# A nanobody against ribosomal protein L27

The starting design is a nanobody that sits against 60S ribosomal protein L27, using all three CDRs and part of its framework.

Target sequence: MGKFMKPGKVVLVLAGRYSGRKAVIVKNIDDGTSDRPYSHALVAGIDRYPRKVTAAMGKKKIAKRSKIKSFVKVYNYNHLMPTRYSVDIPLDKTVVNKDVFRDPALNRQARREAKVKFEERYKTGKNKWFFQKLRF

Starting nanobody: QVQLQESGGGLVQAGGSLRLSCAASGSISSFNYMGWYRQAPGKQRELVAHSLEGEEPMYADSVKGRFTISRDNAKNTVYLQMNSLKPEDTAVYYCNALDLRNRPNFKRYWGQGTQVTVSS

Every structure and binding effect described here is computed, not measured. Numbering runs sequentially along each chain and follows no antibody scheme.

The binder's Tyr33, His50 and Leu52 gather around target Met81, while its Leu47 and Met58 cover target Phe4. CDR3 reaches target Leu14, Ser19 and Phe136, and binder Glu55 forms a salt bridge with target Arg84. All swaps are in the binder, and each mutant is compared with the current lead, initially this design.

## Tyr59 to Asp

Tyr59, in CDR2, only grazes target Phe4. The call for Asp is that predicted binding stays about flat, and the lead is unchanged.

Asp59 grazes the same residue, while binder Met58 loses touch with target Pro82. The tyrosine ring probably contributes little.

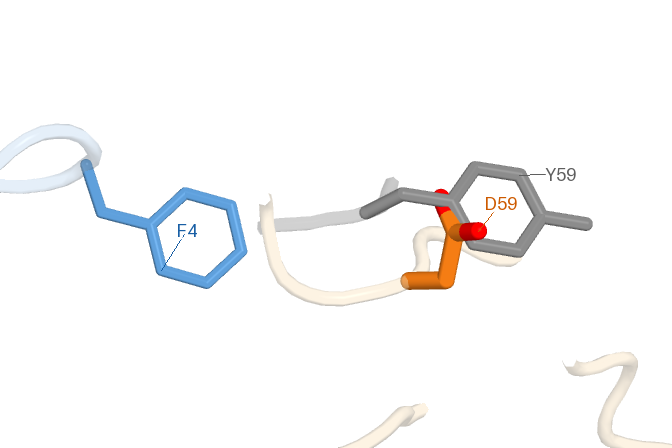
Tyr59 to Asp beside target Phe4, with the old side chain gray, the new one orange and the target blue. Dashes in these pictures mark polar contacts in a single prediction; a bond that most other predictions lack is treated as absent in the text.

## Asn32 to Thr, Leu100 to Phe and Phe106 to Leu

Asn32 and Leu100 rest against target Phe136, and Phe106 against target Ser19. These swaps are likely very detrimental to binding and are dropped.

The mutant cannot be placed reliably on the target, so no contacts show which swap is responsible.

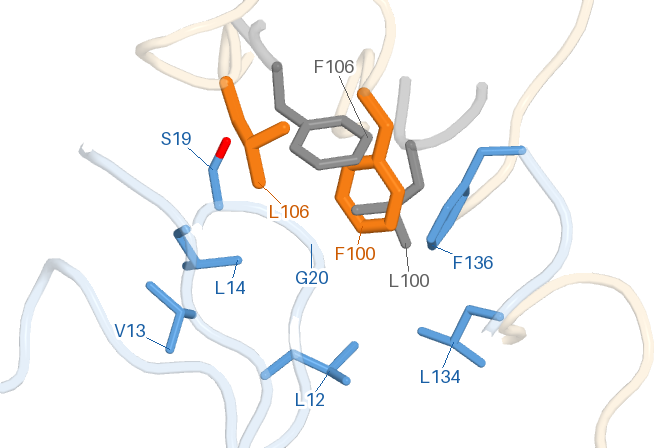
Phe106 to Leu and Leu100 to Phe, with target Leu14, Ser19 and Phe136.

## Tyr33 to Phe, His50 to Leu and Arg108 to Ile

Tyr33 and His50 touch target Met81, and His50 also hydrogen-bonds to the backbone of target Pro82. Arg108 lies along target Leu14 and bonds to the backbone of target Asn78. The swaps leave the predicted hold far looser, and the starting design stays.

No dependable binding arrangement emerges. Each swap removes a polar group, so lost hydrogen bonds are one possible cause.

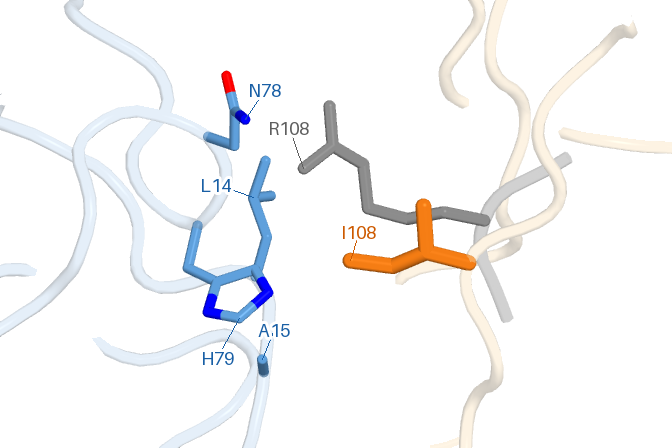
Arg108 to Ile near target Leu14 and Asn78.

## His50 to Ile, Arg101 to Phe and Phe106 to Tyr

His50 meets target Met81 and Pro82, Arg101 meets target Phe136, and Phe106 meets target Ser19. Here predicted binding is sharply down, and nothing is kept.

The modelled complex is too uncertain to interpret. Both mutants that replace His50 with an aliphatic residue fare badly, although neither isolates that change.

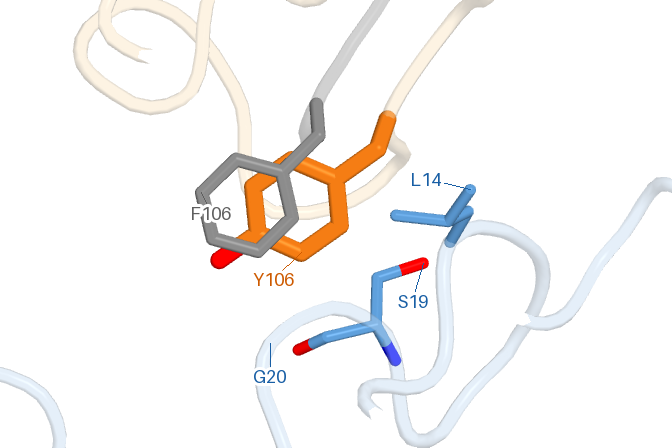
Phe106 to Tyr, laid onto the earlier design's pose, with target Leu14, Ser19 and Gly20.

## Leu52 to Ala, Phe106 to Trp and Arg108 to Met

Leu52 spans target Met81 and Phe136, Phe106 touches target Ser19, and Arg108 reaches target Leu14 and Asn78. The combination is expected to harm binding greatly and is set aside.

Its position on the target is unresolved. Alanine could leave a gap and methionine cannot donate arginine's hydrogen bond, but both explanations are conjecture.

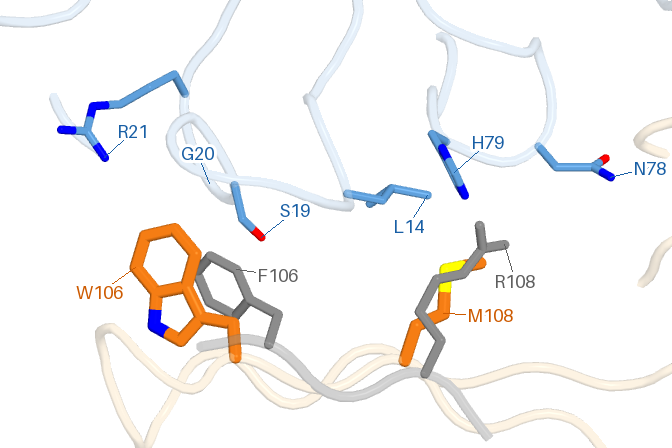
Phe106 to Trp and Arg108 to Met, with target Leu14, Ser19 and Asn78.

## Met58 to Glu

Met58, in CDR2, lies across target Phe4, Pro82, Thr83 and Arg84. Glutamate leaves the modelled hold far tighter, and this mutant becomes the current lead.

Glu58 keeps contact with target Phe4 and Arg84. Its carboxylate plausibly suits the positive arginine, though no salt bridge between them appears. Binder Glu55 now also leans on that arginine, and binder Leu100 reaches target Met81. Some contacts lapse, including that of binder Asn32 with target Phe136.

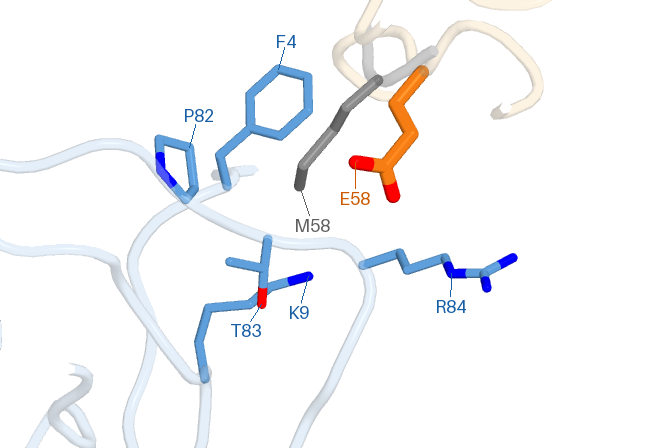
Met58 to Glu among target Phe4, Lys9 and Arg84.

## Tyr33 to Trp, Glu58 to Asp and Pro104 to Arg

Tyr33 touches target Met81, Glu58 touches target Phe4 and Arg84, and the backbone of Pro104 hydrogen-bonds to target Ser19. The prediction is that binding goes down, so the lead stands.

Trp33 and Asp58 keep the same partners, but Arg104 finds no lasting one. Binder Glu55 also loses its salt bridge to target Arg84. The shorter acid or the loss of proline's rigidity may contribute.

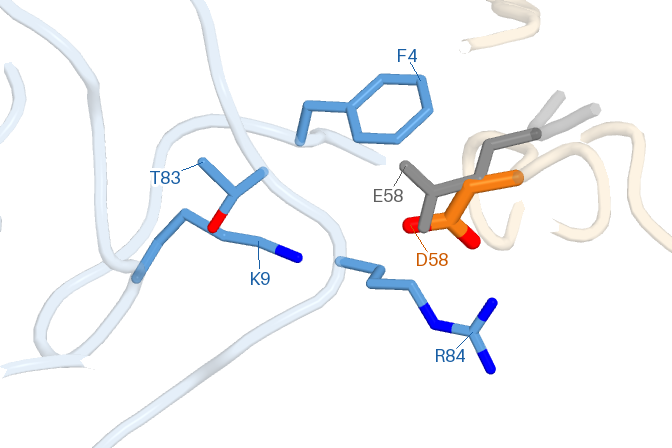
Glu58 to Asp with target Phe4, Lys9 and Arg84.

## Phe106 to Ile

In the current lead, Phe106 covers target Leu14 and Gly20. Isoleucine is likely to be strongly detrimental to binding, and the mutant is dropped.

No trustworthy placement results. In this version of CDR3, the broad ring may supply packing that a smaller, branched side chain cannot.

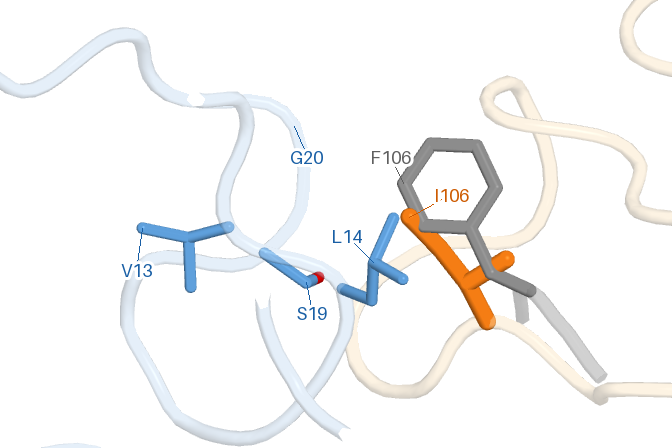
Phe106 to Ile with target Leu14, Ser19 and Gly20.

## Leu52 to Phe

Leu52 now rests on target Phe136. Phenylalanine leaves the computed hold much looser, so the lead is unchanged.

The new ring meets target Met81 instead of Phe136, and binder Leu98 also gains contact with that methionine. With these neighbours, the larger residue apparently cannot keep leucine's contact.

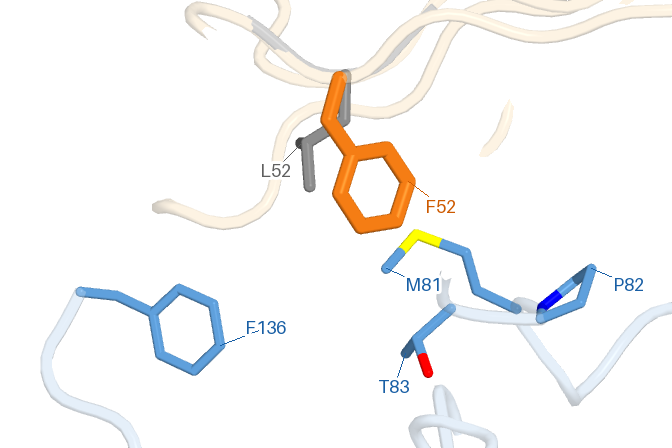
Leu52 to Phe with target Met81 and Phe136.

## Tyr33 to His, Arg103 to Trp and Arg108 to Ser

Tyr33 contacts target Met81, Arg103 brushes target Gly20 and Leu134, and Arg108 bonds to the target backbone at Asn78 and Leu80. The call is a steep fall in predicted binding, and none of the swaps carries forward.

The complex is poorly defined. Serine may be too short for those backbone bonds, but the cause remains open.

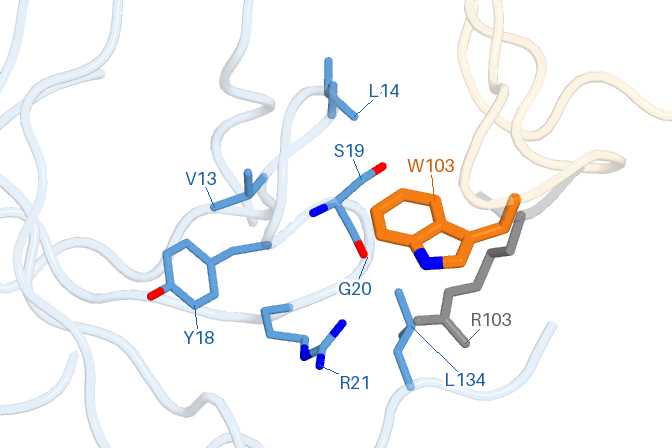
Arg103 to Trp, laid onto the earlier design's pose, near target Gly20 and Leu134.

## Arg103 to Leu, Phe106 to Ile and Arg108 to Gln

Arg103 skims target Gly20 and Leu134, Phe106 covers target Leu14 and Gly20, and Arg108 bonds to target Asn78 and Leu80. Together these CDR3 swaps are likely beneficial for binding, and all three join Glu58 in the current lead.

Leu103 settles against target Leu134 and Phe136, while binder Arg101 leaves the latter. Ile106 keeps target Leu14, and Gln108 keeps the bond to the target's Asn78 backbone. Since Ile106 alone is predicted to be harmful, its companions seem to compensate, perhaps through the new hydrophobic packing of Leu103.

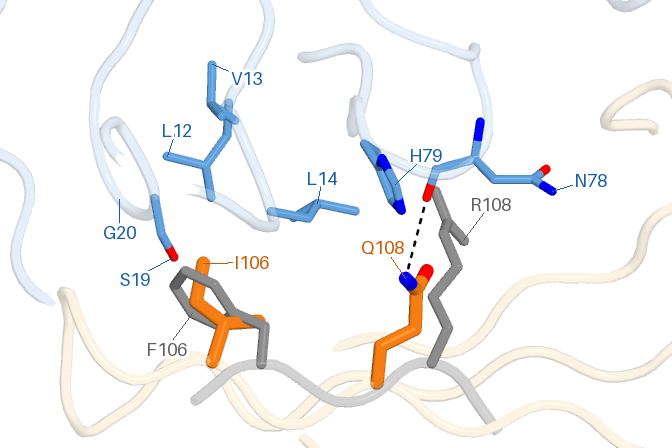
Phe106 to Ile and Arg108 to Gln, with target Leu14, Gly20 and Asn78.

## Met34 to Val, Leu52 to Phe and Leu98 to Ile

Met34, in CDR1, has no persistent partner on the target. Leu52 touches target Phe136, and Leu98 touches target Leu14 and Met81. The swaps leave the predicted hold tighter, and all are carried forward.

Phe52 now spans both target Met81 and Phe136, which it does not do as a lone swap. Ile98 keeps leucine's partners, Val34 stays out of contact, and the binder's Tyr37 and Leu47 pick up target Met1. The accompanying swaps, or the earlier CDR3 changes, may let the ring fit differently.

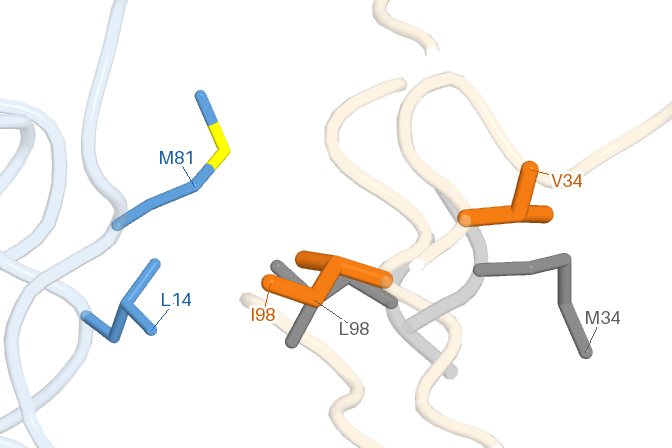
Leu98 to Ile and Met34 to Val, with target Leu14 and Met81.

## Ile98 to Phe

Ile98, in CDR3, bridges target Leu14 and Met81. With phenylalanine, computed binding is far down, and isoleucine stays.

Phe98 touches target Leu14 alone, and binder Asp61 loses its salt bridge with target Lys3, although binder Glu55 regains one with target Arg84. Leucine and isoleucine can both span this site, suggesting that aliphatic shapes fit it better than a flat ring.

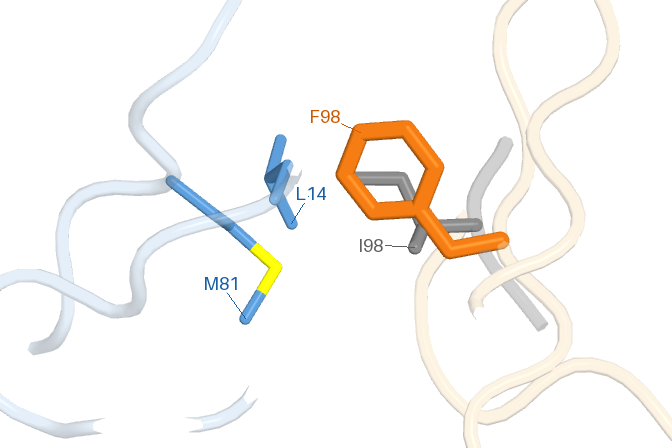
Ile98 to Phe beside target Leu14 and Met81.

## Tyr33 to Arg, Tyr59 to Gln and Pro104 to Thr

Tyr33 lies against target Met81, while Tyr59 and Pro104 hydrogen-bond through their backbones to target Lys3 and Ser19, respectively. The set is likely about neutral for binding and is not adopted.

Arg33 still meets target Met81, presumably through its hydrocarbon stem, and Gln59 preserves the backbone bond. Thr104 only brushes target Ser19, but the backbone of binder Leu103 takes over that bond. Such substitute contacts may explain the even result.

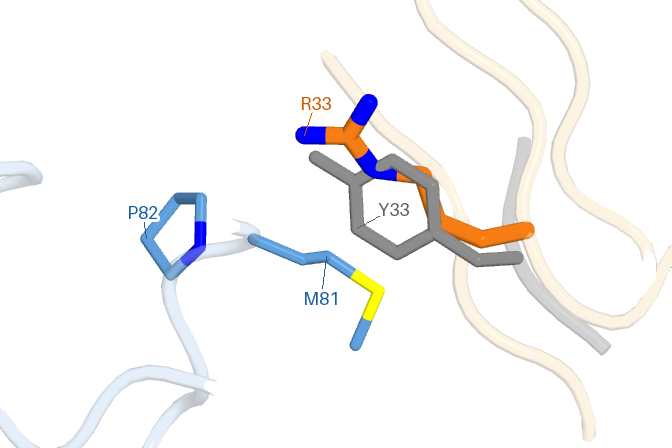
Tyr33 to Arg with target Met81 and Pro82.

## Gln108 to Arg

Gln108 hydrogen-bonds to the backbone of target Asn78. Restoring arginine leaves the expected hold looser, so glutamine remains.

Arg108 keeps that bond, adds another to the backbone of target Leu80 and lies along target Leu14. These added contacts do not explain the decline.

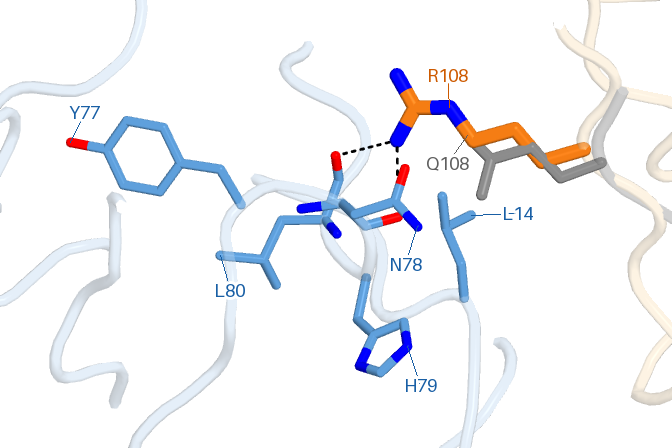
Gln108 to Arg with target Leu14, Asn78 and Leu80.

## The final design and what the target favors

The best design carries Val34, Phe52, Glu58, Ile98, Leu103, Ile106 and Gln108. It is predicted to bind far better than the start, with a confidently modelled interface.

Final nanobody: QVQLQESGGGLVQAGGSLRLSCAASGSISSFNYVGWYRQAPGKQRELVAHSFEGEEPEYADSVKGRFTISRDNAKNTVYLQMNSLKPEDTAVYYCNAIDLRNLPNIKQYWGQGTQVTVSS

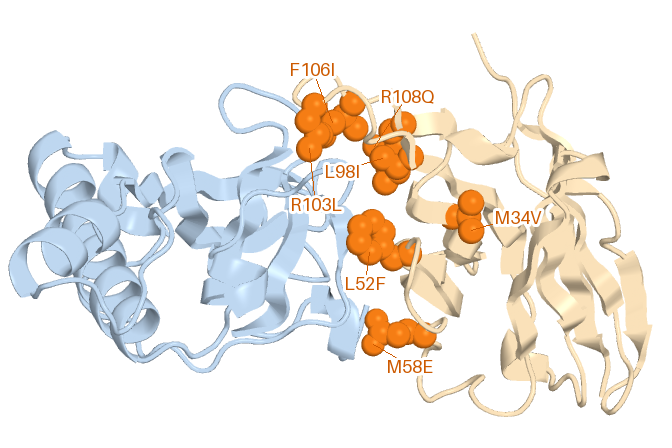
The whole final complex, with the target pale blue, the binder pale orange and side chains that differ from the start as orange spheres.

The predictions favor hydrophobic cover over target Leu14, Met81, Leu134 and Phe136. The binder supplies it with aliphatic residues at 98, 100, 103 and 106 and a ring at 52. Phe52 and Ile106 are favored only in combination with other swaps, and each is strongly disfavored when introduced alone.

Among polar residues, the predictions favor glutamate at binder position 58, beside target Phe4 and Arg84, which is the clearest single gain. They also prefer glutamine to arginine at position 108, facing the backbone of target Asn78. Position 59, which bonds through its backbone, appears tolerant.

The predictions argue against phenylalanine at binder position 98 and, less certainly, against an aliphatic replacement for His50 or a residue at 108 that cannot bond to the target backbone. They seem to reward side chains that fit together more than added bulk or extra contacts.